The target is a bacterial protein containing a DUF302 domain. The site is mainly the exposed face of one helix, where a small nonpolar patch lies among charged and polar side chains, many of them acidic.

The target's sequence is: MQQLDYTVETKNNFEDTVISIEAKAQEKGFRVLAVHDVKATLESKGFNRDPLTIIEICNAKYASEVLAKDIKLALMLPCPICVYVEDNKTFISAMRPAAIPDFFPEADIKTIADEVDKIVVSILDEIK

We start from this helical minibinder of 80 residues: SSSAEERRRELEREAESSVKDVQEIKDLHRKLGADESFSRFAEQTVAELQELARRGATVEAVQEVMEPFRERARAWLRSQ

Predicted complex (target, then binder):
């Protein structure tokens, strides 16, 4: 069974980590579609939490290929990468694209999903 | 006092960690095609952080130096 997430701890500052992930994703051919400051949003509504930012990345070629296989794969796009603080430590967590084919067994997306998975893992691994 | 020594060590750790982050961000931006003006700003930021540590400033001063660097780094990425 494919694990849903890939999570690493970084020694980099939280805000610096967000910047580095955005830059690394672009280096790897992904566009950053959105960056959600979840802590700020929740605080504006009266809820407190430690820092959490969600970075949505997408590559148009891979997205077009999977959507041609099954339009419902739009539910799994764009790829989220989360940066968060827990117990004064900063973590980077991404949903594994390699887990997606189990939910779409007839779509024939395993090769594409595995390629994207390697890139996403490398983004996290190359940020310290 | 031991409290002053603890504050000095905390400052040194924060400045060293910030220098490392700036250098890493500089290298990433350079790979994406950022020009020499961004690299020079990153190097100036490193020099300022090191000077703050040498002078015995505060962790807040380190954060104040980092803020404009982060803003410029983000702005450059968004312009791509």
């Amino acid at each position: 069974m494919q694990q849903l997430d890939y999570t690493v701890e970084t020694k980099n500052n939280f805000e610096d980590t967000v910047i580095s992930i955005e830059a690394k994703a672009q280096e790897k051919g992904f566009r950053v579609l959105a960056v959600h400051d979840v802590k700020a949003t929740l605080e504006s509504k009266g809820f407190n939490r430690d820092p959490l930012t969600i970075i949505e990345i997408c590559n148009a070629k891979y997205a077009s290929e999977v959507l041609a296989k099954d339009i419902k794969l739009a539910l799994m796009l764009p790829c989220p990468i989360c940066v968060y603080v827990e117990d004064n430590k900063t973590f980077i967590s991404a949903m594994r694209p390699a887990a997606i084919p189990d939910f779409f067994p007839e779509a024939d997306i395993k090769t594409i999903a595995d390629e994207v998975d390697k890139i996403v893992v490398s983004i996290l691994d190359e940020i310290k | 006092s031991s409290s002053a020594e603890e504050r000095r060590r905390e400052l040194e750790r924060e400045a060293e960690s910030s220098v490392k982050d700036v250098q890493e961000i500089k290298d990433l931006h350079r790979k994406l095609g950022a020009d020499e003006s961004f690299s020079r700003f990153a190097e100036q930021t490193v020099a300022e952080l090191q000077e703050l540590a040498r002078r015995g400033a505060t962790v807040e001063a380190v954060q104040e130096v980092m803020e404009p660097f982060r803003e410029r780094a983000r702005a450059w990425l968004r312009s791509q």

All structures and binding effects here are computed, and none has been tested by experiment.

At the outset, Ile25, Leu28 and Leu32 on the binder's first helix lie along the target from Asp16 to Glu27. From its third helix, Arg70, Ala73, Arg74 and Leu77 gather around target Ile19. Each variant is made from, and compared with, the best design so far, which we call the template. Mutations are always in the binder.

Would E24D with W76F be a gain or a loss for binding? A predicted gain, and this variant becomes the template. The shorter aspartate gives up Glu24's hydrogen bond to target Asn12, while position 76, on the third helix, has no lasting contact with either ring. Binder Gln80 now rests against target Gln26, but the contacts do not clearly explain the improvement.

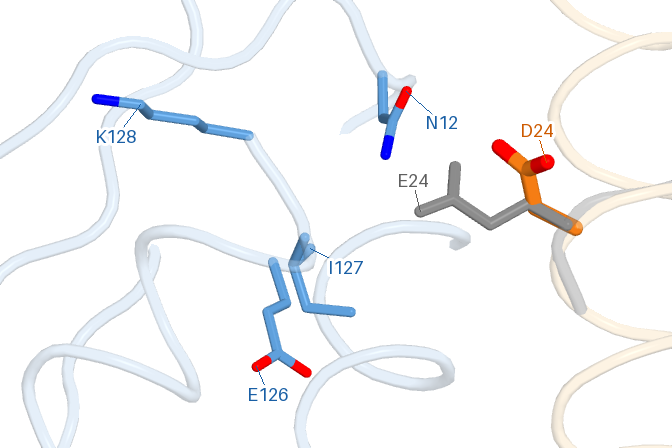
E24D near target Asn12, with the old side chain gray, the new one orange and target residues blue. The close-ups each come from a single predicted structure, whose polar contacts are dashed; some don't hold up in repeat predictions, and the text doesn't count them.

Is the variant with L32F and R74V a stronger binder than the template? No, it is predicted to be far weaker, with no reliable bound position. In the template, Leu32 fits against target Ala23, Gln26 and Glu27, and Arg74 lies on target Ile19. A ring may crowd the first spot, or valine may fall short of the second.

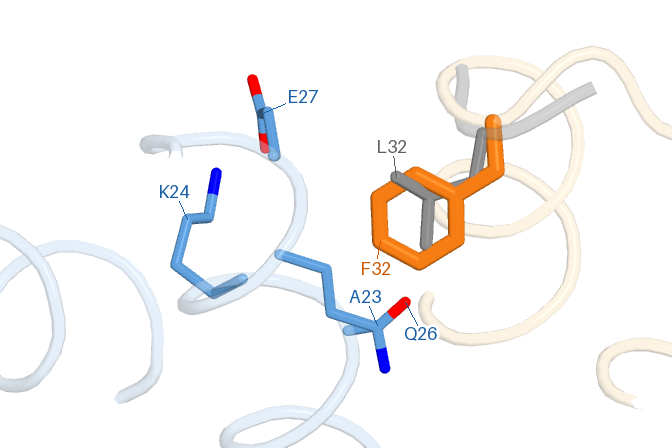
L32F, laid onto the template's pose, beside target Ala23, Gln26 and Glu27.

True or false: the variant with S17G, L28I and R70L is expected to bind less tightly than the template. True, by a wide margin, and its placement is uncertain. Binder Ser17 only grazes target Lys11, and Leu28 covers target Ser20 and Ala23. Arg70 makes a hydrogen bond to target Asn13 and a salt bridge to Asp16. Leucine can make neither, a plausible cause, though glycine may also loosen the first helix.

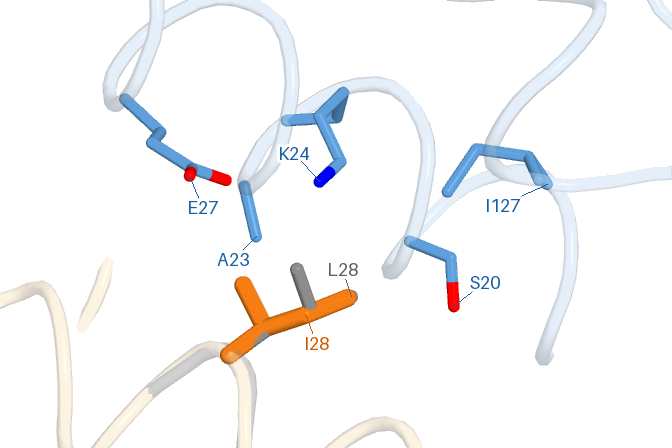
L28I, laid onto the template's pose, near target Ser20, Ala23 and Glu27.

Would D21E, I25V and R74A help or hurt the interaction? Hurt, badly, in a prediction that yields no dependable complex. Glutamate lengthens binder Asp21, which hydrogen-bonds to the backbone of target Asn13, and keeps its negative charge near target Asp16. The other mutations both shorten side chains touching target Ile19, perhaps leaving that nonpolar residue poorly covered.

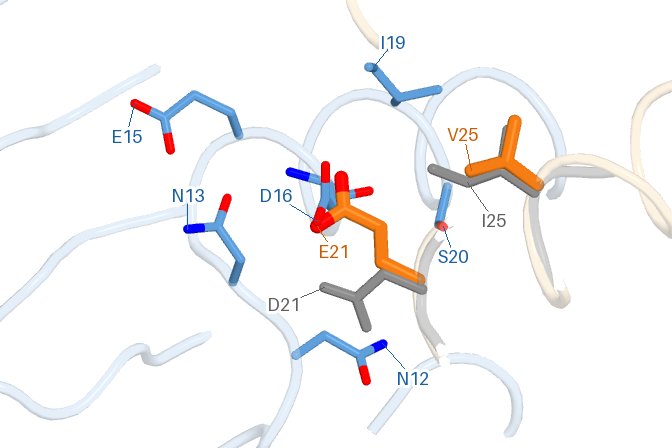
D21E and I25V on the template's pose, with target Asn13, Asp16 and Ile19.

Do I25K, M66F and A73V impair binding? Yes, predicted binding is severely impaired, and no clear docking emerges. Lysine puts a charge where Ile25 meets target Asp16 and Ile19. On the third helix, Met66 skims target Asp16 and Ala73 touches target Ile19, so their bulkier replacements may not fit.

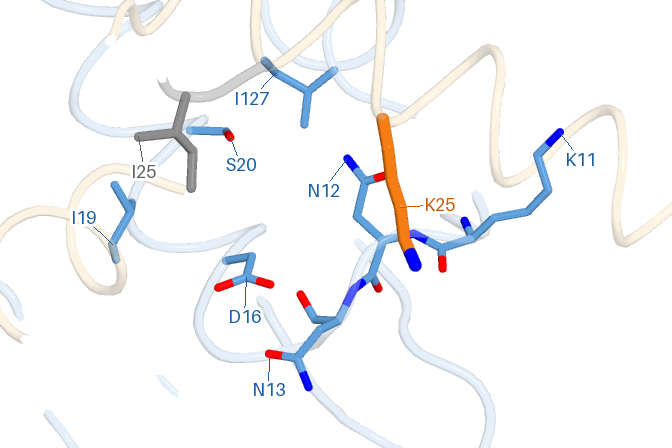
I25K on the template's pose, near target Asp16, Ile19 and Ser20.

Would R70E with A73L be a gain or a loss? A large computed loss, without a trustworthy bound structure. Binder Arg70 lies against target Glu15 and pairs with target Asp16, so a glutamate there would probably be repelled. Leucine at 73 may add crowding against target Ile19.

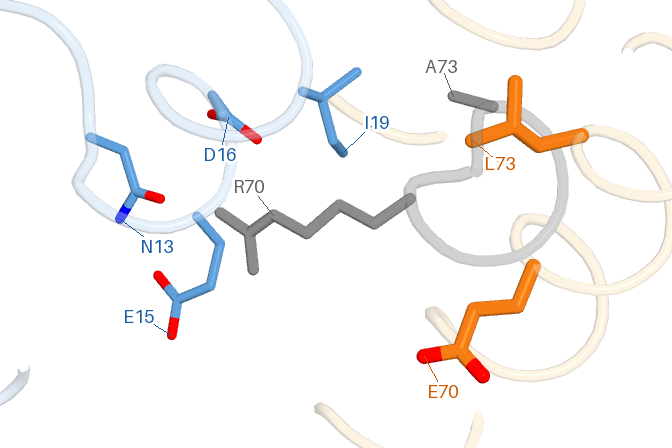
R70E and A73L on the template's pose, with target Glu15, Asp16 and Ile19.

Is the variant with I25Q and L28V a stronger binder? No, it is modeled as much weaker. Gln25 still touches target Ile19 but leaves Asp16, and Val28 keeps target Ala23 while trading Ser20 for Glu27. Binder Asp21 loses its hold on target Asn12, Asn13 and Asp16. New links from Leu77 to target Gln26 and from Arg78 to target Glu22 do not compensate, perhaps because a polar amide is a poor partner for Ile19.

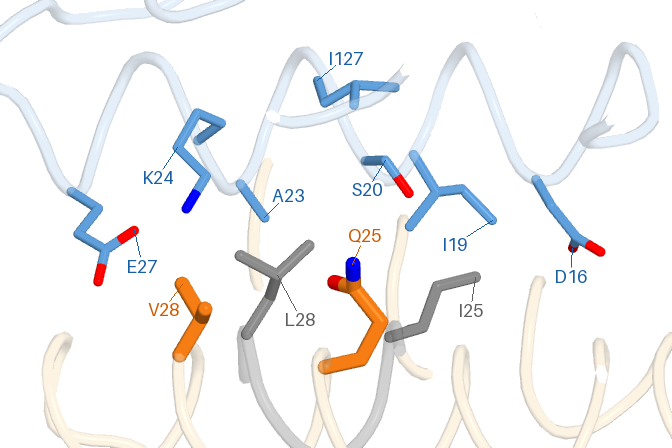
L28V and I25Q with target Asp16, Ile19, Ala23 and Glu27.

True or false: the variant with I25Y and H29F is expected to bind less tightly. True, far less, and it cannot be placed with confidence. In the template's first helix, Ile25 sits on target Asp16 and Ile19, while His29 just brushes target Ile19 and Ala23. Two large rings may be more than this space can hold.

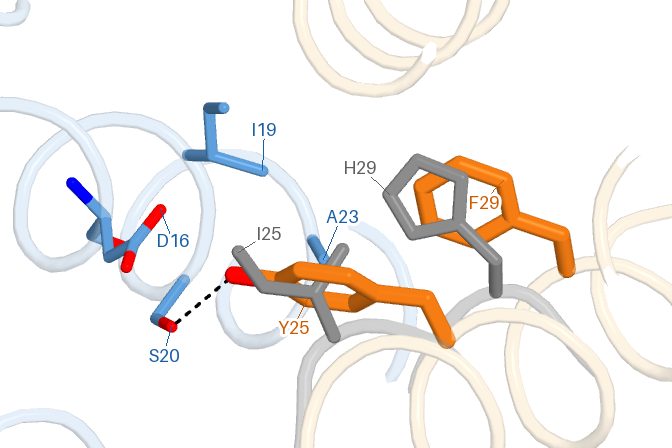
I25Y and H29F with target Asp16, Ile19, Ser20 and Ala23.

Would Q63N, R74F and Q80L help or hurt? They are predicted to hurt greatly, leaving the binding arrangement unresolved. Binder Gln63 has no regular partner on the target. Suspicion therefore falls on replacing the flexible Arg74 over target Ile19, or the polar Gln80 beside target Gln26.

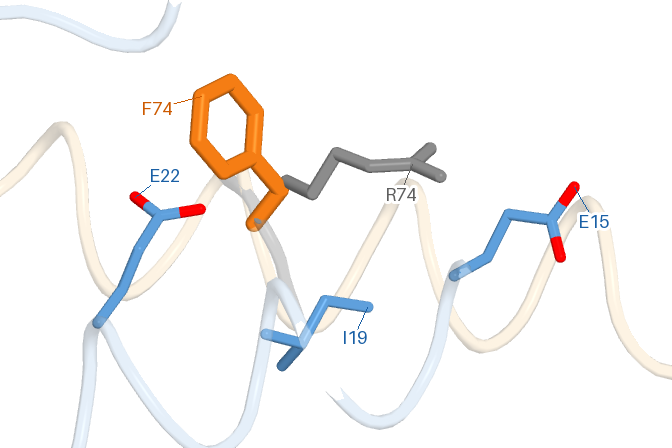
R74F on the template's pose, with target Glu15, Ile19 and Glu22.

Do D21F, L28I and D35P impair binding? No, they improve predicted binding, and this variant becomes the template. Phe21 gives up the hydrogen bond to target Asn13 and lies against target Asp16 and Ile19, plausibly replacing repulsion between two acids with nonpolar packing. Ile28 keeps target Ala23 and reaches Glu27 instead of Ser20. Pro35, in a loop, makes no steady contact.

Elsewhere, binder Arg78 gains a salt bridge to target Glu22 and touches Val35, and Leu77 gains a backbone hydrogen bond with target Gln26. Ile25 leaves target Asp16, Leu32 leaves target Ala23, and Lys31 escapes the like charge of target Lys24. No single mutation can take the credit, and notice that L28I has now appeared in both a loss and a gain.

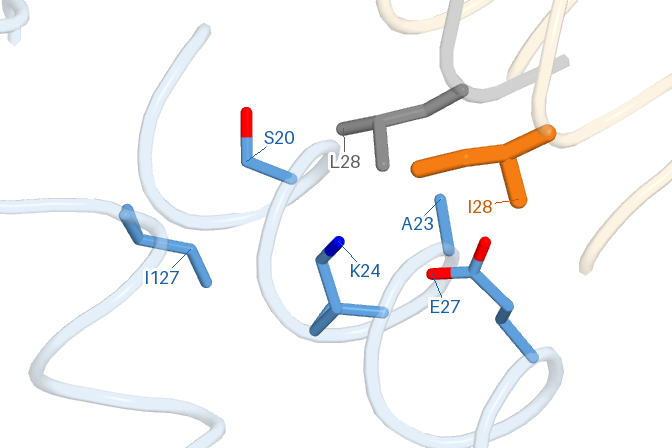
L28I with target Ser20, Ala23, Lys24 and Glu27.

Would S2L with K20R be a gain or a loss? Neither one, by prediction, so the template stays. Binder position 2, near the chain's start, and position 20, in the first helix, have no sustained contact with the target before or after.

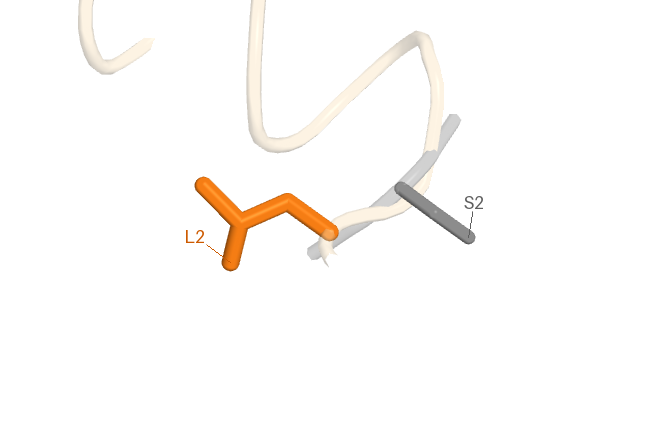
S2L, with no target residue close enough to draw.

Is the variant with A73N and R74I a stronger binder? No, it is computed to be far weaker. Asn73 grazes target Ile19 as alanine does. Ile74 retains contact with that residue but cannot make Arg74's salt bridge to target Glu15, and binder Ile25 slips off target Ile19. Nonpolar contact alone may be insufficient at 74, though asparagine is also a poorer helix former than alanine.

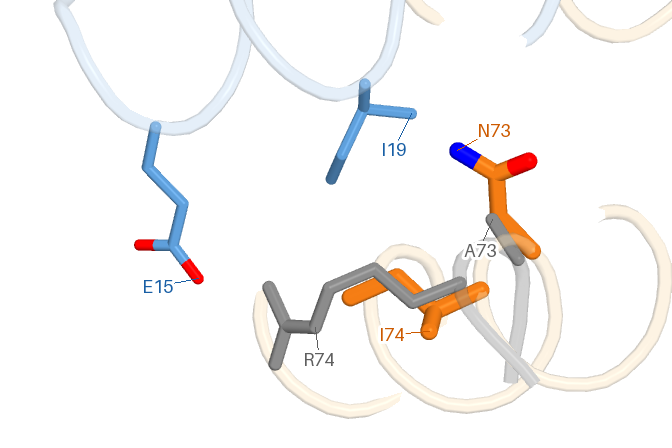
R74I and A73N with target Glu15 and Ile19.

True or false: the variant with F21Q, A73G and L77M is expected to bind less tightly. True, much less, with no convincing fit. Glutamine removes the ring covering target Asp16 and Ile19, and methionine replaces the leucine seated on target Glu22 and Ala23. Ala73 hardly meets the target, so any cost of glycine may come through a floppier helix.

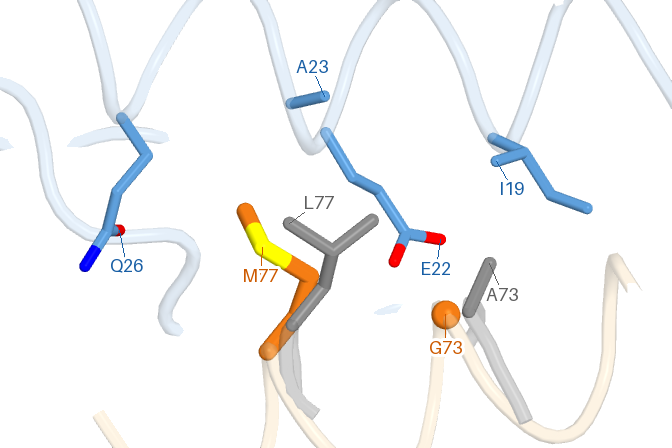
L77M and A73G with target Ile19, Glu22, Ala23 and Gln26.

Would R74A with R78A help or hurt? Hurt, with a plain drop in predicted binding. Neither alanine keeps a steady contact, so the salt bridges to target Glu15 and Glu22 disappear, along with packing against target Ile19 and Val35. Binder Ile25 also loses target Ile19. These arginines appear to serve twice, through charged tips and nonpolar stems.

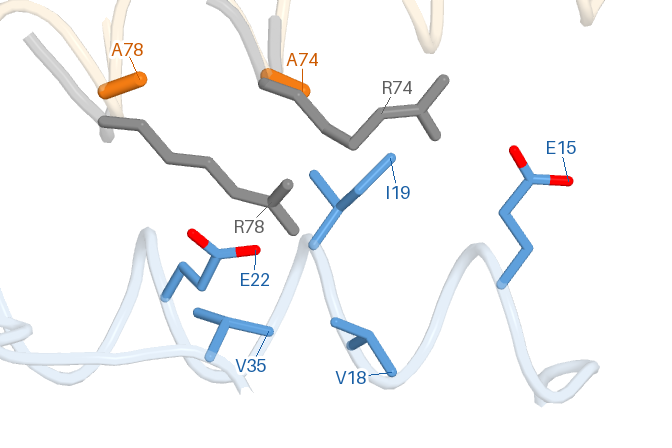
R78A and R74A with target Glu15, Ile19, Glu22 and Val35.

Do F21Q, L32T and L77N impair binding? Yes, modeled binding falls sharply. Gln21 forms hydrogen bonds to target Asn12, Ser20 and the backbone of Asp16, but leaves Ile19. Asn77 bonds to the backbone of target Ile19 in place of the link to Gln26, and Thr32 moves from target Gln26 to Glu27. Binder Arg78 loses target Glu22 and Val35. Polar groups must shed water to bind, so the new hydrogen bonds may not repay what is lost.

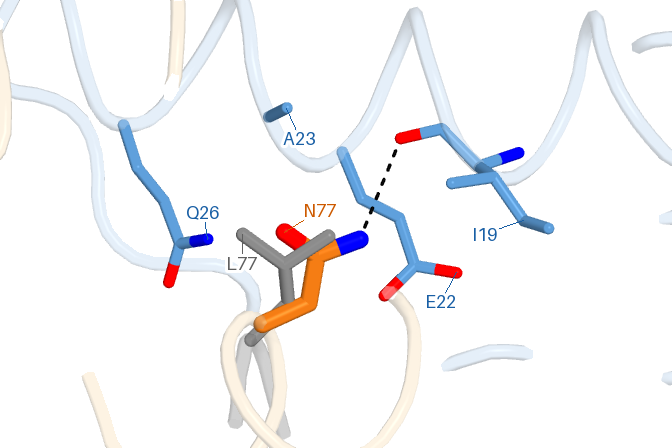
L77N with target Ile19, Glu22, Ala23 and Gln26.

Would R30K, A53W and E67S be a gain or a loss? Neither; predicted binding is about equal, and we keep the template. Positions 30 and 53, on the first and second helices, still have no stable target contact. Ser67 removes a negative charge near target Glu15, while binder Ile25 loses target Ile19. These effects may be small, or may cancel.

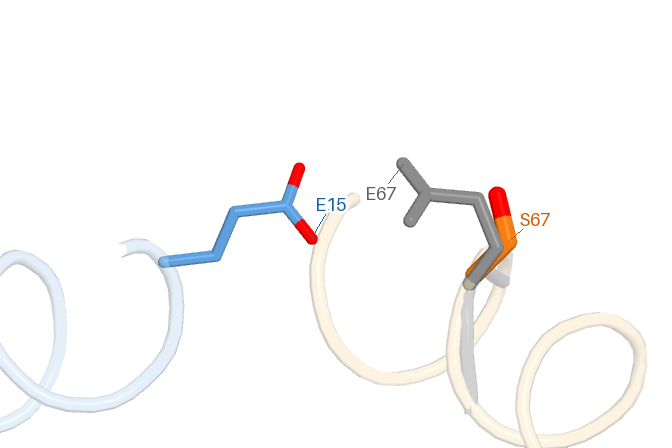
E67S with target Glu15.

Is the variant with I28H and A73Y a stronger binder? No, it is predicted to be far weaker. His28 exchanges packing on target Ala23 and Glu27 for a hydrogen bond to Glu27, and Tyr73 spreads over target Ile19 and Ala23. The binder shifts, possibly wedged by the tyrosine. Its Arg74 gains a salt bridge to target Glu22, but Lys31 loses one to target Glu27, and Ile25 and Leu32 leave target Ile19 and Gln26, respectively.

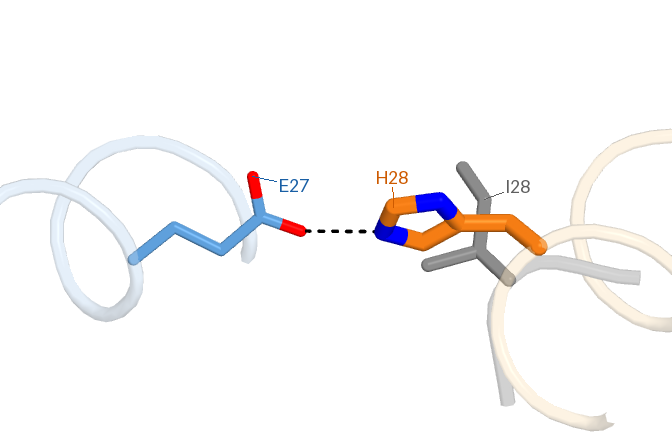
I28H beside target Glu27, with the template laid onto the variant's pose.

The best design overall carries D21F, E24D, L28I, D35P and W76F. It is predicted to bind better than the start, with a confidently modeled interface.

Its sequence is: SSSAEERRRELEREAESSVKFVQDIKDIHRKLGAPESFSRFAEQTVAELQELARRGATVEAVQEVMEPFRERARAFLRSQ

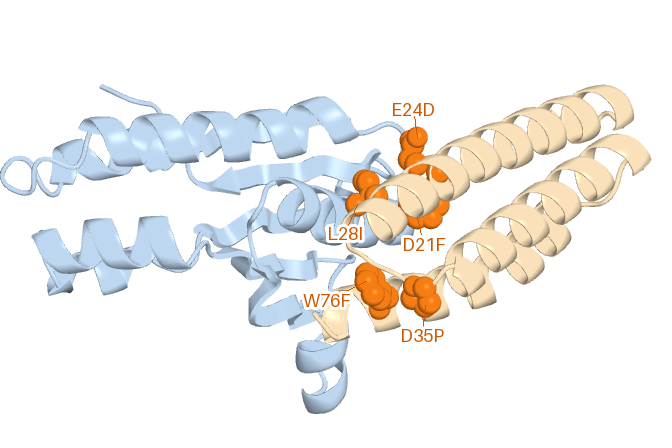
The final complex, with the target pale blue, the binder pale orange and side chains that differ from the start as orange spheres.

So what does this target want from a binder? The predictions favor nonpolar cover over target Ile19 and Ala23, supplied by binder Phe21, Ile25, Ile28 and Leu77, with Leu32 alongside on target Gln26. Around that patch they favor long, positive side chains: Arg70 for target Glu15 and Asp16, Arg74 for target Glu15, Arg78 for target Glu22, and Lys31 for target Glu27.

They also favor keeping isoleucine at binder position 25 and alanine at 73, since every variant altering either fares much worse. Because the mutations come in groups, each of these preferences is an inference. With that caution, the predictions argue against polar replacements over the nonpolar patch, large rings at binder positions 25, 32 and 73, and removing or reversing the positive charges that face the target's acids.